Scientist: One lysine stands out on this target, on a helix beside a greasy patch. The target is an unannotated bacterial protein, possibly one domain of it, and the binder is a 94-residue minibinder.
Target sequence: MSELDITVKDVSGAQRQEVTVPGNAAALKIIAALVNQMNLPVNSPDNTPMSYKFHHEETGRQIKDEMTLLEAGVSNGDSLRLVPEIVAG
Starting binder: QKFNIVKFKDGGFRFRIKQHIISKREIAEAAAKEVKEKLKELRKIDPKLYKKLSAKVEKLSKELEKVGDDDDEKLNKLYQEFFFILIYLLKALQ

Modelled complex:
Amino acid sequence: MSELDITVKDVSGAQRQEVTVPGNAAALKIIAALVNQMNLPVNSPDNTPMSYKFHHEETGRQIKDEMTLLEAGVSNGDSLRLVPEIVAG
Amino acid sequence: QKFNIVKFKDGGFRFRIKQHIISKREIAEAAAKEVKEKLKELRKIDPKLYKKLSAKVEKLSKELEKVGDDDDEKLNKLYQEFFFILIYLLKALQ
């Protein structure tokens, strides 16, 4: 089983977590788990659901929900930021 | 180093999470600090919005000072208030 040791941050930088995740799991599933674990808002103030994306800090690229982290080129020691879709527009 | 093991029931994977154990107060205070830093950038761009948001941030900061350290629900609510102000600031600074 290919595992990745990564750092995950919220958009504010207030929360940082070091995690070991399966590199062959879809990004969307990992995101859902981390949003819950980090107590991030799941609804915006106007009561619409929030969507988060991984931003891969080393490459500056957003990871598509259906990709695995290995497919996206994430390596051990890399940093991912959970960015709400409403910021990206 | 402390960490939690988190298991997910969708059948496909499990996580191991190493967390620094930080209090919910520290999380809310860090978010407030980031908001205050971004507000400084807004002052030159939109002074009216700066004054409005600064008043709101000051009110929330005073509420945070009053909250007990074990009031996790209120601390998390204040974290989320600062989180959404930060999102708004990031859009305004684009």
That lysine is K29, with I30, A33 and L34 close by. How does the starting design meet it?

Colleague: Binder D10 forms a salt bridge with it, and F13 rests on it as well as on P22 and A25. F15, also on the binder's second strand, covers V21, A33 and L34. That strand runs along target strand residues 17 to 20, while the third helix covers a loop containing P41 and P45. All of this is computed: a structure prediction model produced both the structures and the binding outcomes, and nothing here was measured.

Scientist: The first round is F13->E + I17->V + Q80->H. Two of these sit on strand 2 and one on helix 3. What happens?

Colleague: The mutant is expected to be a far stronger binder, so it becomes the best design so far. F13 gives up its packing on P22, A25 and K29, and E13 finds no lasting partner. V17 still covers Q17 and V19 but no longer reaches Q37. H80 stays on P41, as Q80 did, and its side chain adds a hydrogen bond to the backbone of N39. That polar link may help, but the three mutations can't be separated.

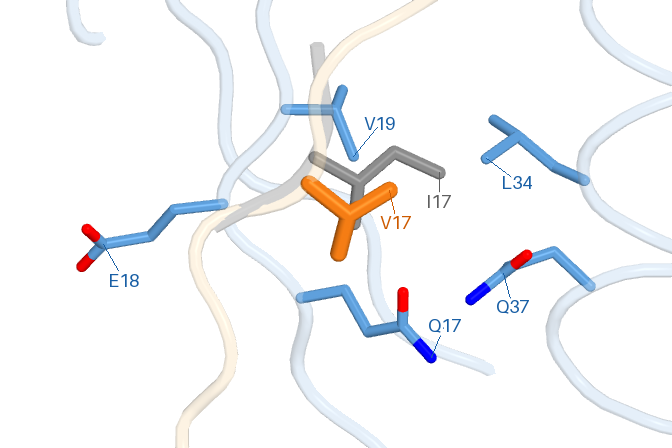
Close-up of I17->V near target residues Q17, V19 and Q37, with the old side chain in gray, the new one in orange and the target in blue. Throughout, dashed lines are the polar contacts of just the one model drawn; some don't hold up in repeat predictions, and the text doesn't count them.

Scientist: Next is V17->S + A31->K, on strand 2 and helix 1.

Colleague: This one is expected to be a weaker binder, and the best design so far stands. S17 loses the contacts V17 had with Q17 and V19, plausibly because serine is small and polar. K31 gains a salt bridge with D10, but the whole pose shifts, and R16 loses its salt bridge with E3. The cost can't be pinned on either mutation.

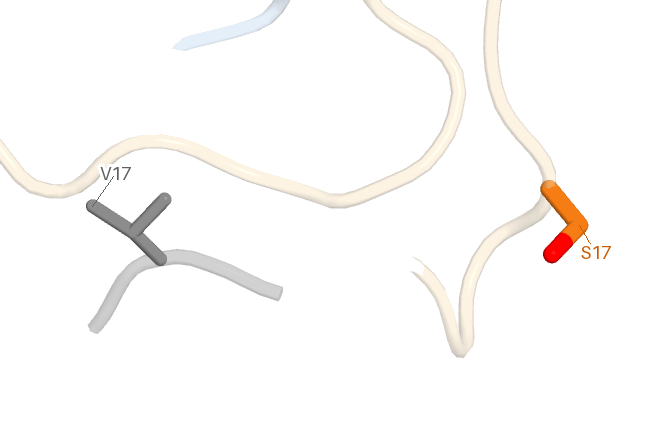
Close-up of V17->S, with the old binder laid onto the new pose and no target residue close enough to draw.

Scientist: Then H80->W + F83->A, both on helix 3. F83 lies against V11, P41, Y52 and P84.

Colleague: It is expected to be a far weaker binder, so neither mutation is kept. W80 spreads over P41, M50 and P84 but loses the hydrogen bond to N39. A83 keeps only a marginal touch on V11. Alanine is probably too small to fill the space phenylalanine occupied, though the tryptophan may share the blame.

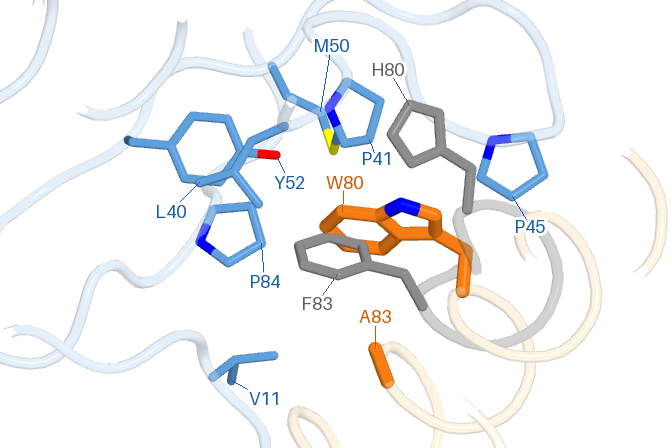
Close-up of F83->A and H80->W near target residues V11, P41, M50, Y52 and P84.

Scientist: Position 80 comes up again, with H80->I + L86->S. L86 touches V11 and S12.

Colleague: Again the prediction is a far weaker binder, and the best design so far is unchanged. I80 still sits on P41, but its hydrocarbon side chain can't hydrogen-bond to N39. S86 keeps S12 and loses V11, as might be expected of a shorter, polar residue. Both losses arrive together.

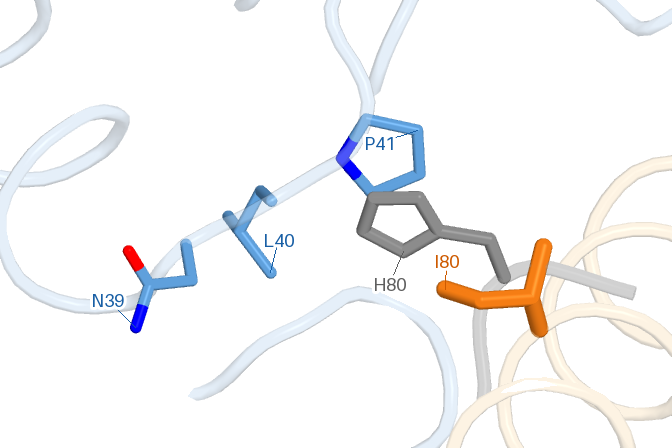
Close-up of H80->I near target residues N39, L40 and P41.

Scientist: The next round is N4->I + F15->Y + F83->R, across strand 1, strand 2 and helix 3.

Colleague: This is expected to be a far weaker binder and is dropped. The model settles on no trustworthy placement, so there are no new contacts to interpret. One plausible factor is R83, which puts a charge where F83 had been lying against V11, P41, Y52 and P84.

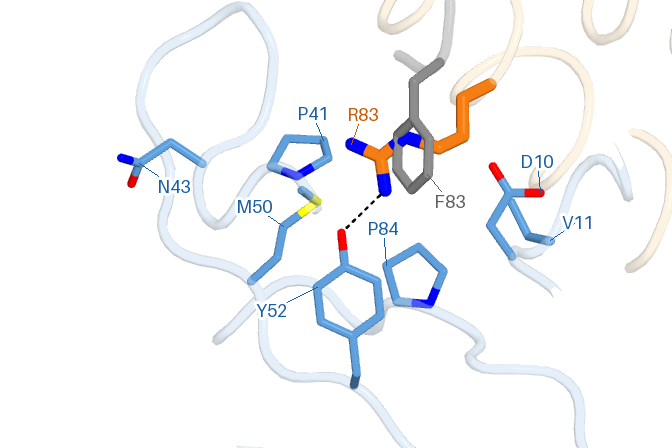
Close-up of F83->R near target residues V11, P41, Y52 and P84.

Scientist: And I5->F + V6->E + N76->D? None of the three original residues has a firm contact.

Colleague: The trio is expected to be a weaker binder, so the best design so far remains. Yet F5 gains packing on Q37, and D76 gains a hydrogen bond to N39, while E6 touches nothing steadily. The contacts don't explain the drop.

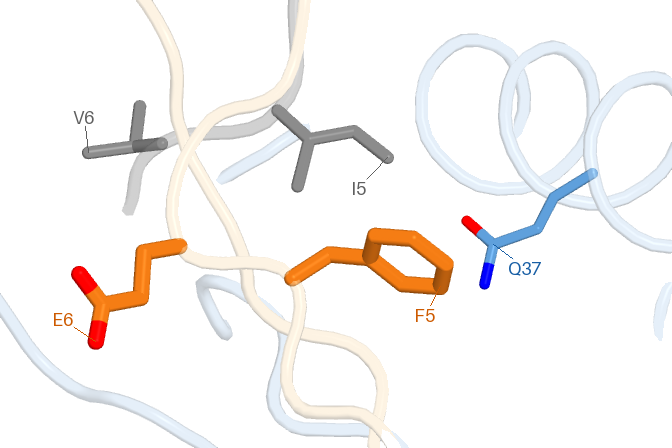
Close-up of I5->F and V6->E near target residue Q37, with the old binder laid onto the new pose.

Scientist: F15->Y returns, now with I27->H + E34->R on helix 1. I27 packs on Q15, and E34 lies near S12.

Colleague: It is expected to be a far weaker binder, and nothing carries forward. Once more there is no reliable pose to read. Tyrosine's hydroxyl may sit poorly in the greasy surroundings of V21, A33 and L34, but the helix 1 mutations could matter just as much.

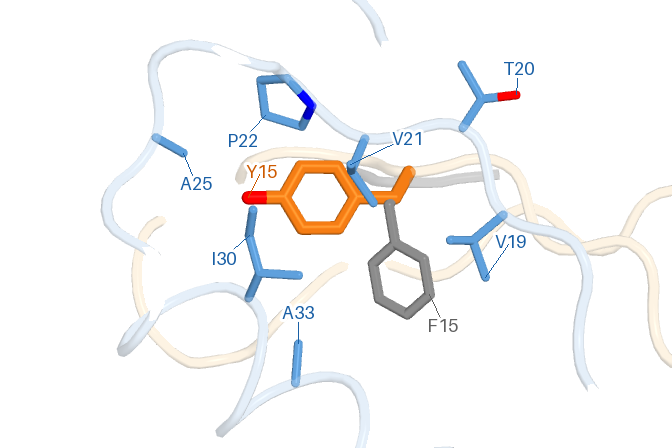
Close-up of F15->Y near target residues V21, P22, I30 and A33.

Scientist: The same strand position now gets a different residue: K9->G + F15->M.

Colleague: This pair is expected to be a stronger binder and becomes the best design so far. M15 keeps V21 and L34 and picks up I30 in place of A33, which F8 now covers. E13, idle until now, forms a salt bridge with K29. A flexible, nonpolar side chain plausibly suits this patch, though K9->G may contribute.

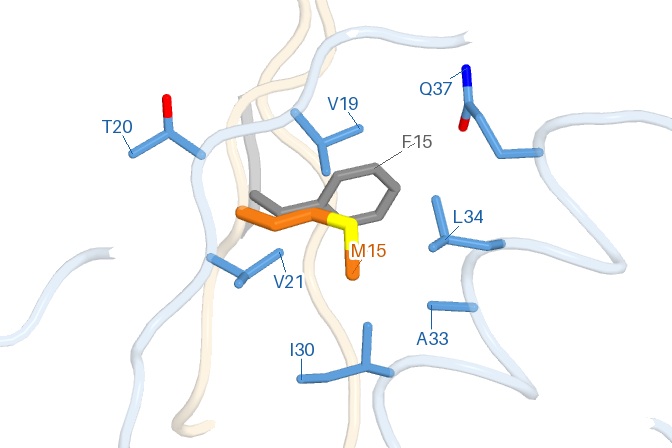
Close-up of F15->M near target residues V21, I30, A33 and L34.

Scientist: Next, R16->K + Y79->F + F84->M. R16 pairs with E3, Y79 hydrogen-bonds to D10 and Q15, and F84 covers P41, S44, P45 and M50.

Colleague: The result is expected to be a weaker binder, so the best design so far holds. K16 keeps its backbone pairing with T20 but loses the salt bridge with E3. F79 still packs on L40 but, without a hydroxyl, loses both hydrogen bonds. M84 keeps all of F84's contacts, so the visible losses lie at the other two positions.

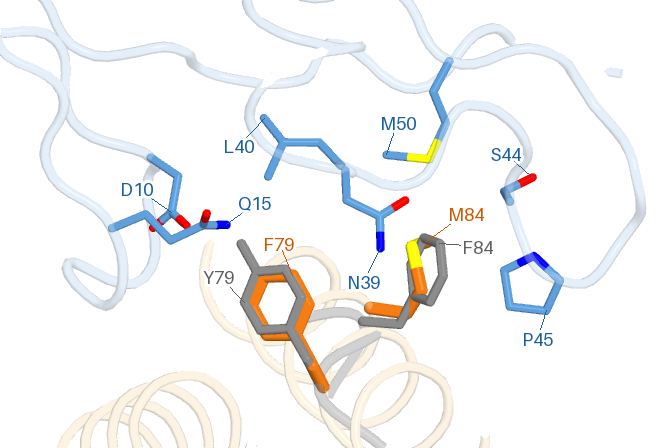
Close-up of Y79->F and F84->M near target residues D10, Q15, L40, P45 and M50.

Scientist: Now H80->E + F84->I, both on helix 3.

Colleague: Expect a weaker binder here too; neither is adopted. E80 stays on P41 but drops the hydrogen bond to N39. I84 touches only P45, probably because isoleucine covers less surface than phenylalanine. Which loss matters more is unclear.

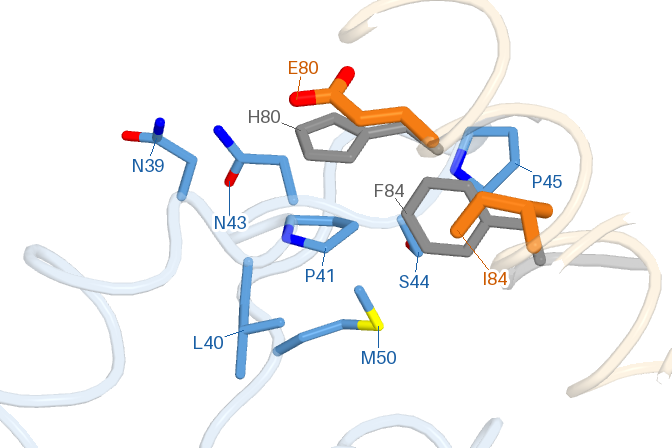
Close-up of F84->I and H80->E near target residues N39, P41, S44, P45 and M50.

Scientist: Back to strand 2 and the loop after it: K18->Y + H20->N. K18 has a salt bridge with E18.

Colleague: The model expects a stronger binder, and this becomes the best design so far. Y18 gives up the salt bridge but packs on V19 and T20 as well as E18, and gains a hydrogen bond to T20. Its backbone also bonds to Q17. N20 touches R16 and Q17 only lightly. Tyrosine's mix of ring and hydroxyl is a likely reason, though H20->N came along with it.

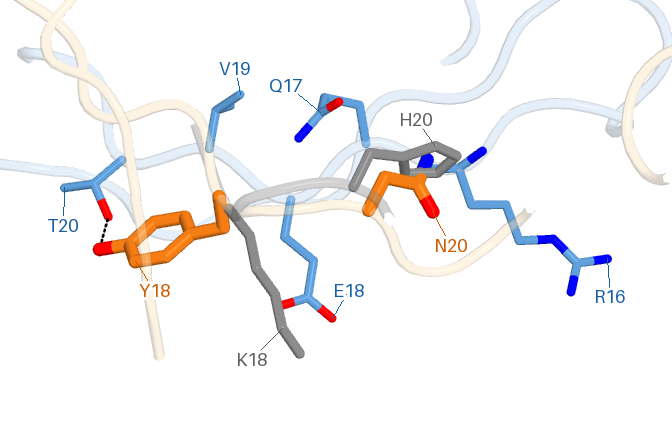
Close-up of K18->Y and H20->N near target residues R16, Q17, E18, V19 and T20.

Scientist: What about Y79->I + L90->F on helix 3?

Colleague: It is expected to be a far weaker binder and isn't kept. F90 gains packing on V11, H55 and V83, yet I79 loses every steady contact, including the hydrogen bonds to D10 and Q15 that isoleucine's side chain cannot make. Y18 also loses its hold on T20. Losing the tyrosine looks costly, but the pairing leaves doubt.

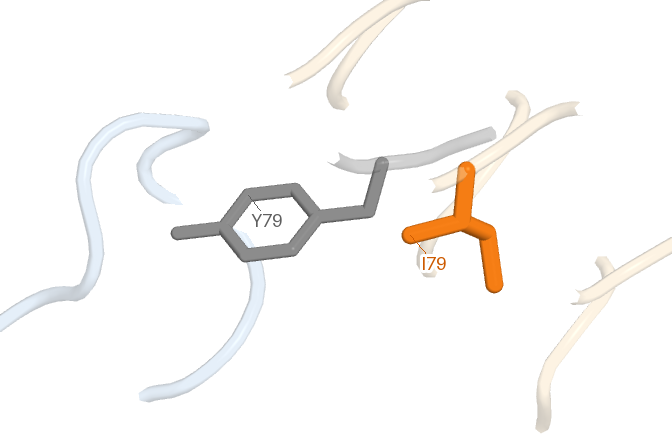
Close-up of Y79->I, with the old binder laid onto the new pose and no target residue close enough to draw.

Scientist: Then I27->Y + F84->L + I87->V.

Colleague: This set is expected to be a weaker binder, and the best design so far stays put. Y27 adds A14 to its contact with Q15. L84 loses S44, and V87 trades V11 for I86 while keeping P84. Smaller side chains on helix 3 may cover the target less well, but the changes are modest and the cause isn't clear.

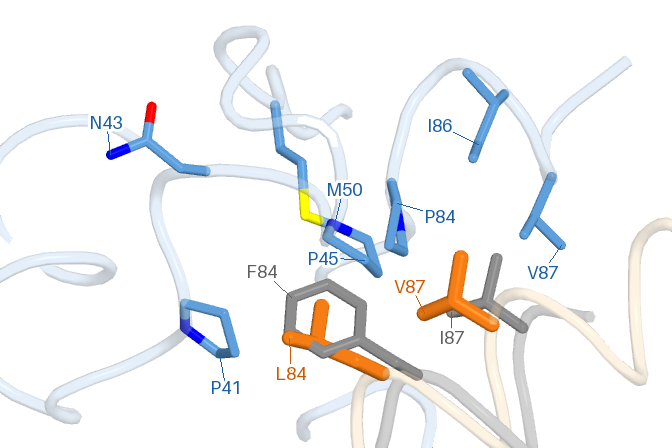
Close-up of F84->L and I87->V near target residues P41, P45, M50, P84 and I86.

Scientist: Position 83 is back, with A30->G + F83->L. A30 packs on A14.

Colleague: Here a stronger binder is expected, and the pair joins the best design so far. The contacts don't explain it: L83 keeps P41 but loses V11, Y52 and P84, G30 only grazes A14, and F84 lets go of S44 and M50. E34 does gain packing on S12.

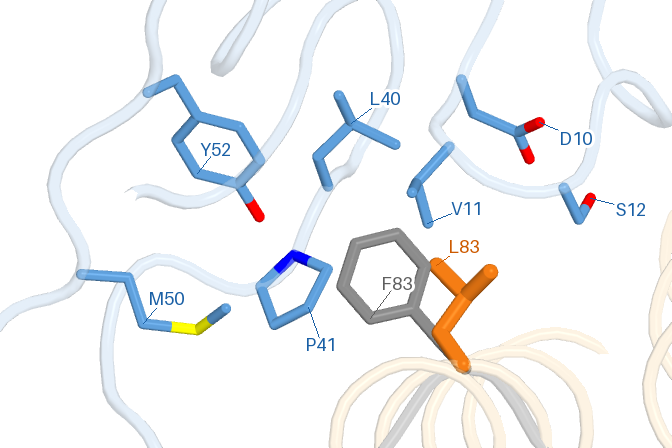
Close-up of F83->L near target residues V11, P41, M50 and Y52.

Scientist: The next round is M15->Y + Y79->W, which puts larger rings at both positions.

Colleague: It is expected to be a weaker binder, so M15 and Y79 stay. Y15 makes plenty of contacts, including hydrogen bonds to the backbone of K29 and I30, but E13 loses its salt bridge with K29. W79 keeps the hydrogen bond to D10 and loses the one to Q15. Those lost polar links may outweigh the extra packing.

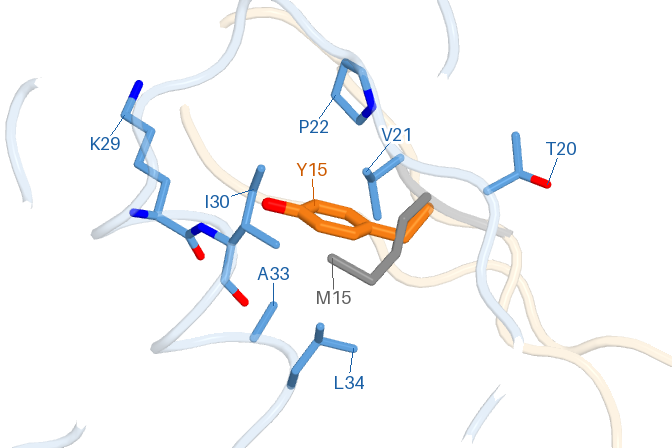
Close-up of M15->Y near target residues V21, P22, K29, I30 and A33.

Scientist: And F84->D + L90->T?

Colleague: The forecast is a weaker binder, and the best design so far is untouched. D84 keeps P45 but loses P41, and a charged side chain is a doubtful match for prolines. T90 loses only a faint touch on V11, so position 84 is the likelier source, though not a proven one.

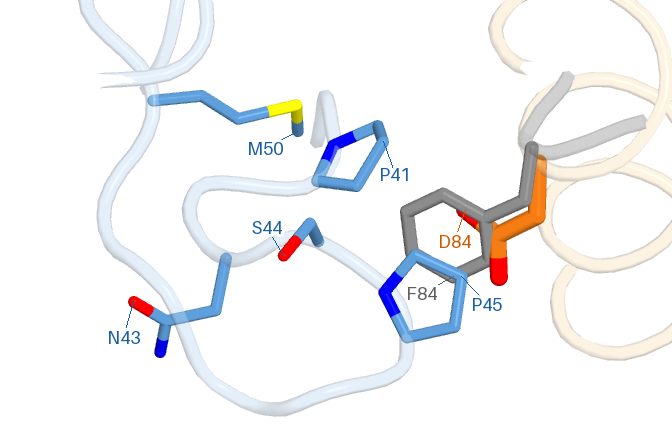
Close-up of F84->D near target residues P41, S44, P45 and M50.

Scientist: Now E13->S + G30->D + N76->T, which removes the partner of K29.

Colleague: It is expected to be about as strong a binder, so the best design so far isn't replaced. S13 loses the salt bridge, while D30 packs on A14 and T76 hydrogen-bonds to N39. Those gains may offset the loss.

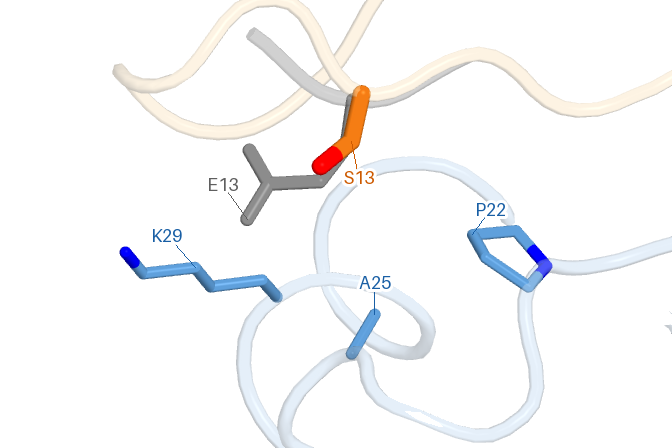
Close-up of E13->S near target residues P22, A25 and K29.

Scientist: So which design ends up on top?

Colleague: The one carrying K18->Y + H20->N and then A30->G + F83->L, on top of the earlier gains. It is expected to be a far stronger binder than the starting design.
Final sequence: QKFNIVKFGDGGERMRVYQNIISKREIAEGAAKEVKEKLKELRKIDPKLYKKLSAKVEKLSKELEKVGDDDDEKLNKLYHEFLFILIYLLKALQ

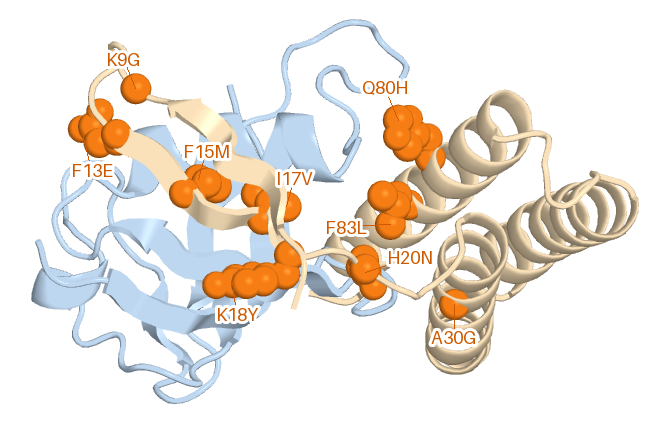
The whole final complex, with the target in pale blue, the binder in pale orange and the side chains that differ from the start as orange spheres.

Scientist: What does this target want from a binder?

Colleague: Every round combined mutations, so these are leanings in the predictions, not isolated effects.

On strand 2, they favor a flexible nonpolar residue at 15, against V21, I30 and L34. Methionine came with a gain, and tyrosine with a loss each time. They favor tyrosine at 18, along E18, V19 and T20, and arginine at 16, facing E3. Valine at 17 looks preferable to serine. Glutamate at 13 can pair with K29, but seems dispensable.

On helix 3, tyrosine at 79 offers both a ring for L40 and hydrogen bonds to D10 and Q15; phenylalanine, isoleucine and tryptophan all came with losses. Histidine at 80 suits P41 and the backbone of N39, a bond that tryptophan, isoleucine and glutamate all lost. Position 84 favors phenylalanine over every replacement tried, beside P41 and P45. Position 83 favors leucine, while alanine and arginine came with large drops.

What to avoid, then, is charge or undersized side chains against the prolines, and trading away polar links to D10, Q15 and N39 for extra bulk. More contacts alone don't guarantee a better prediction.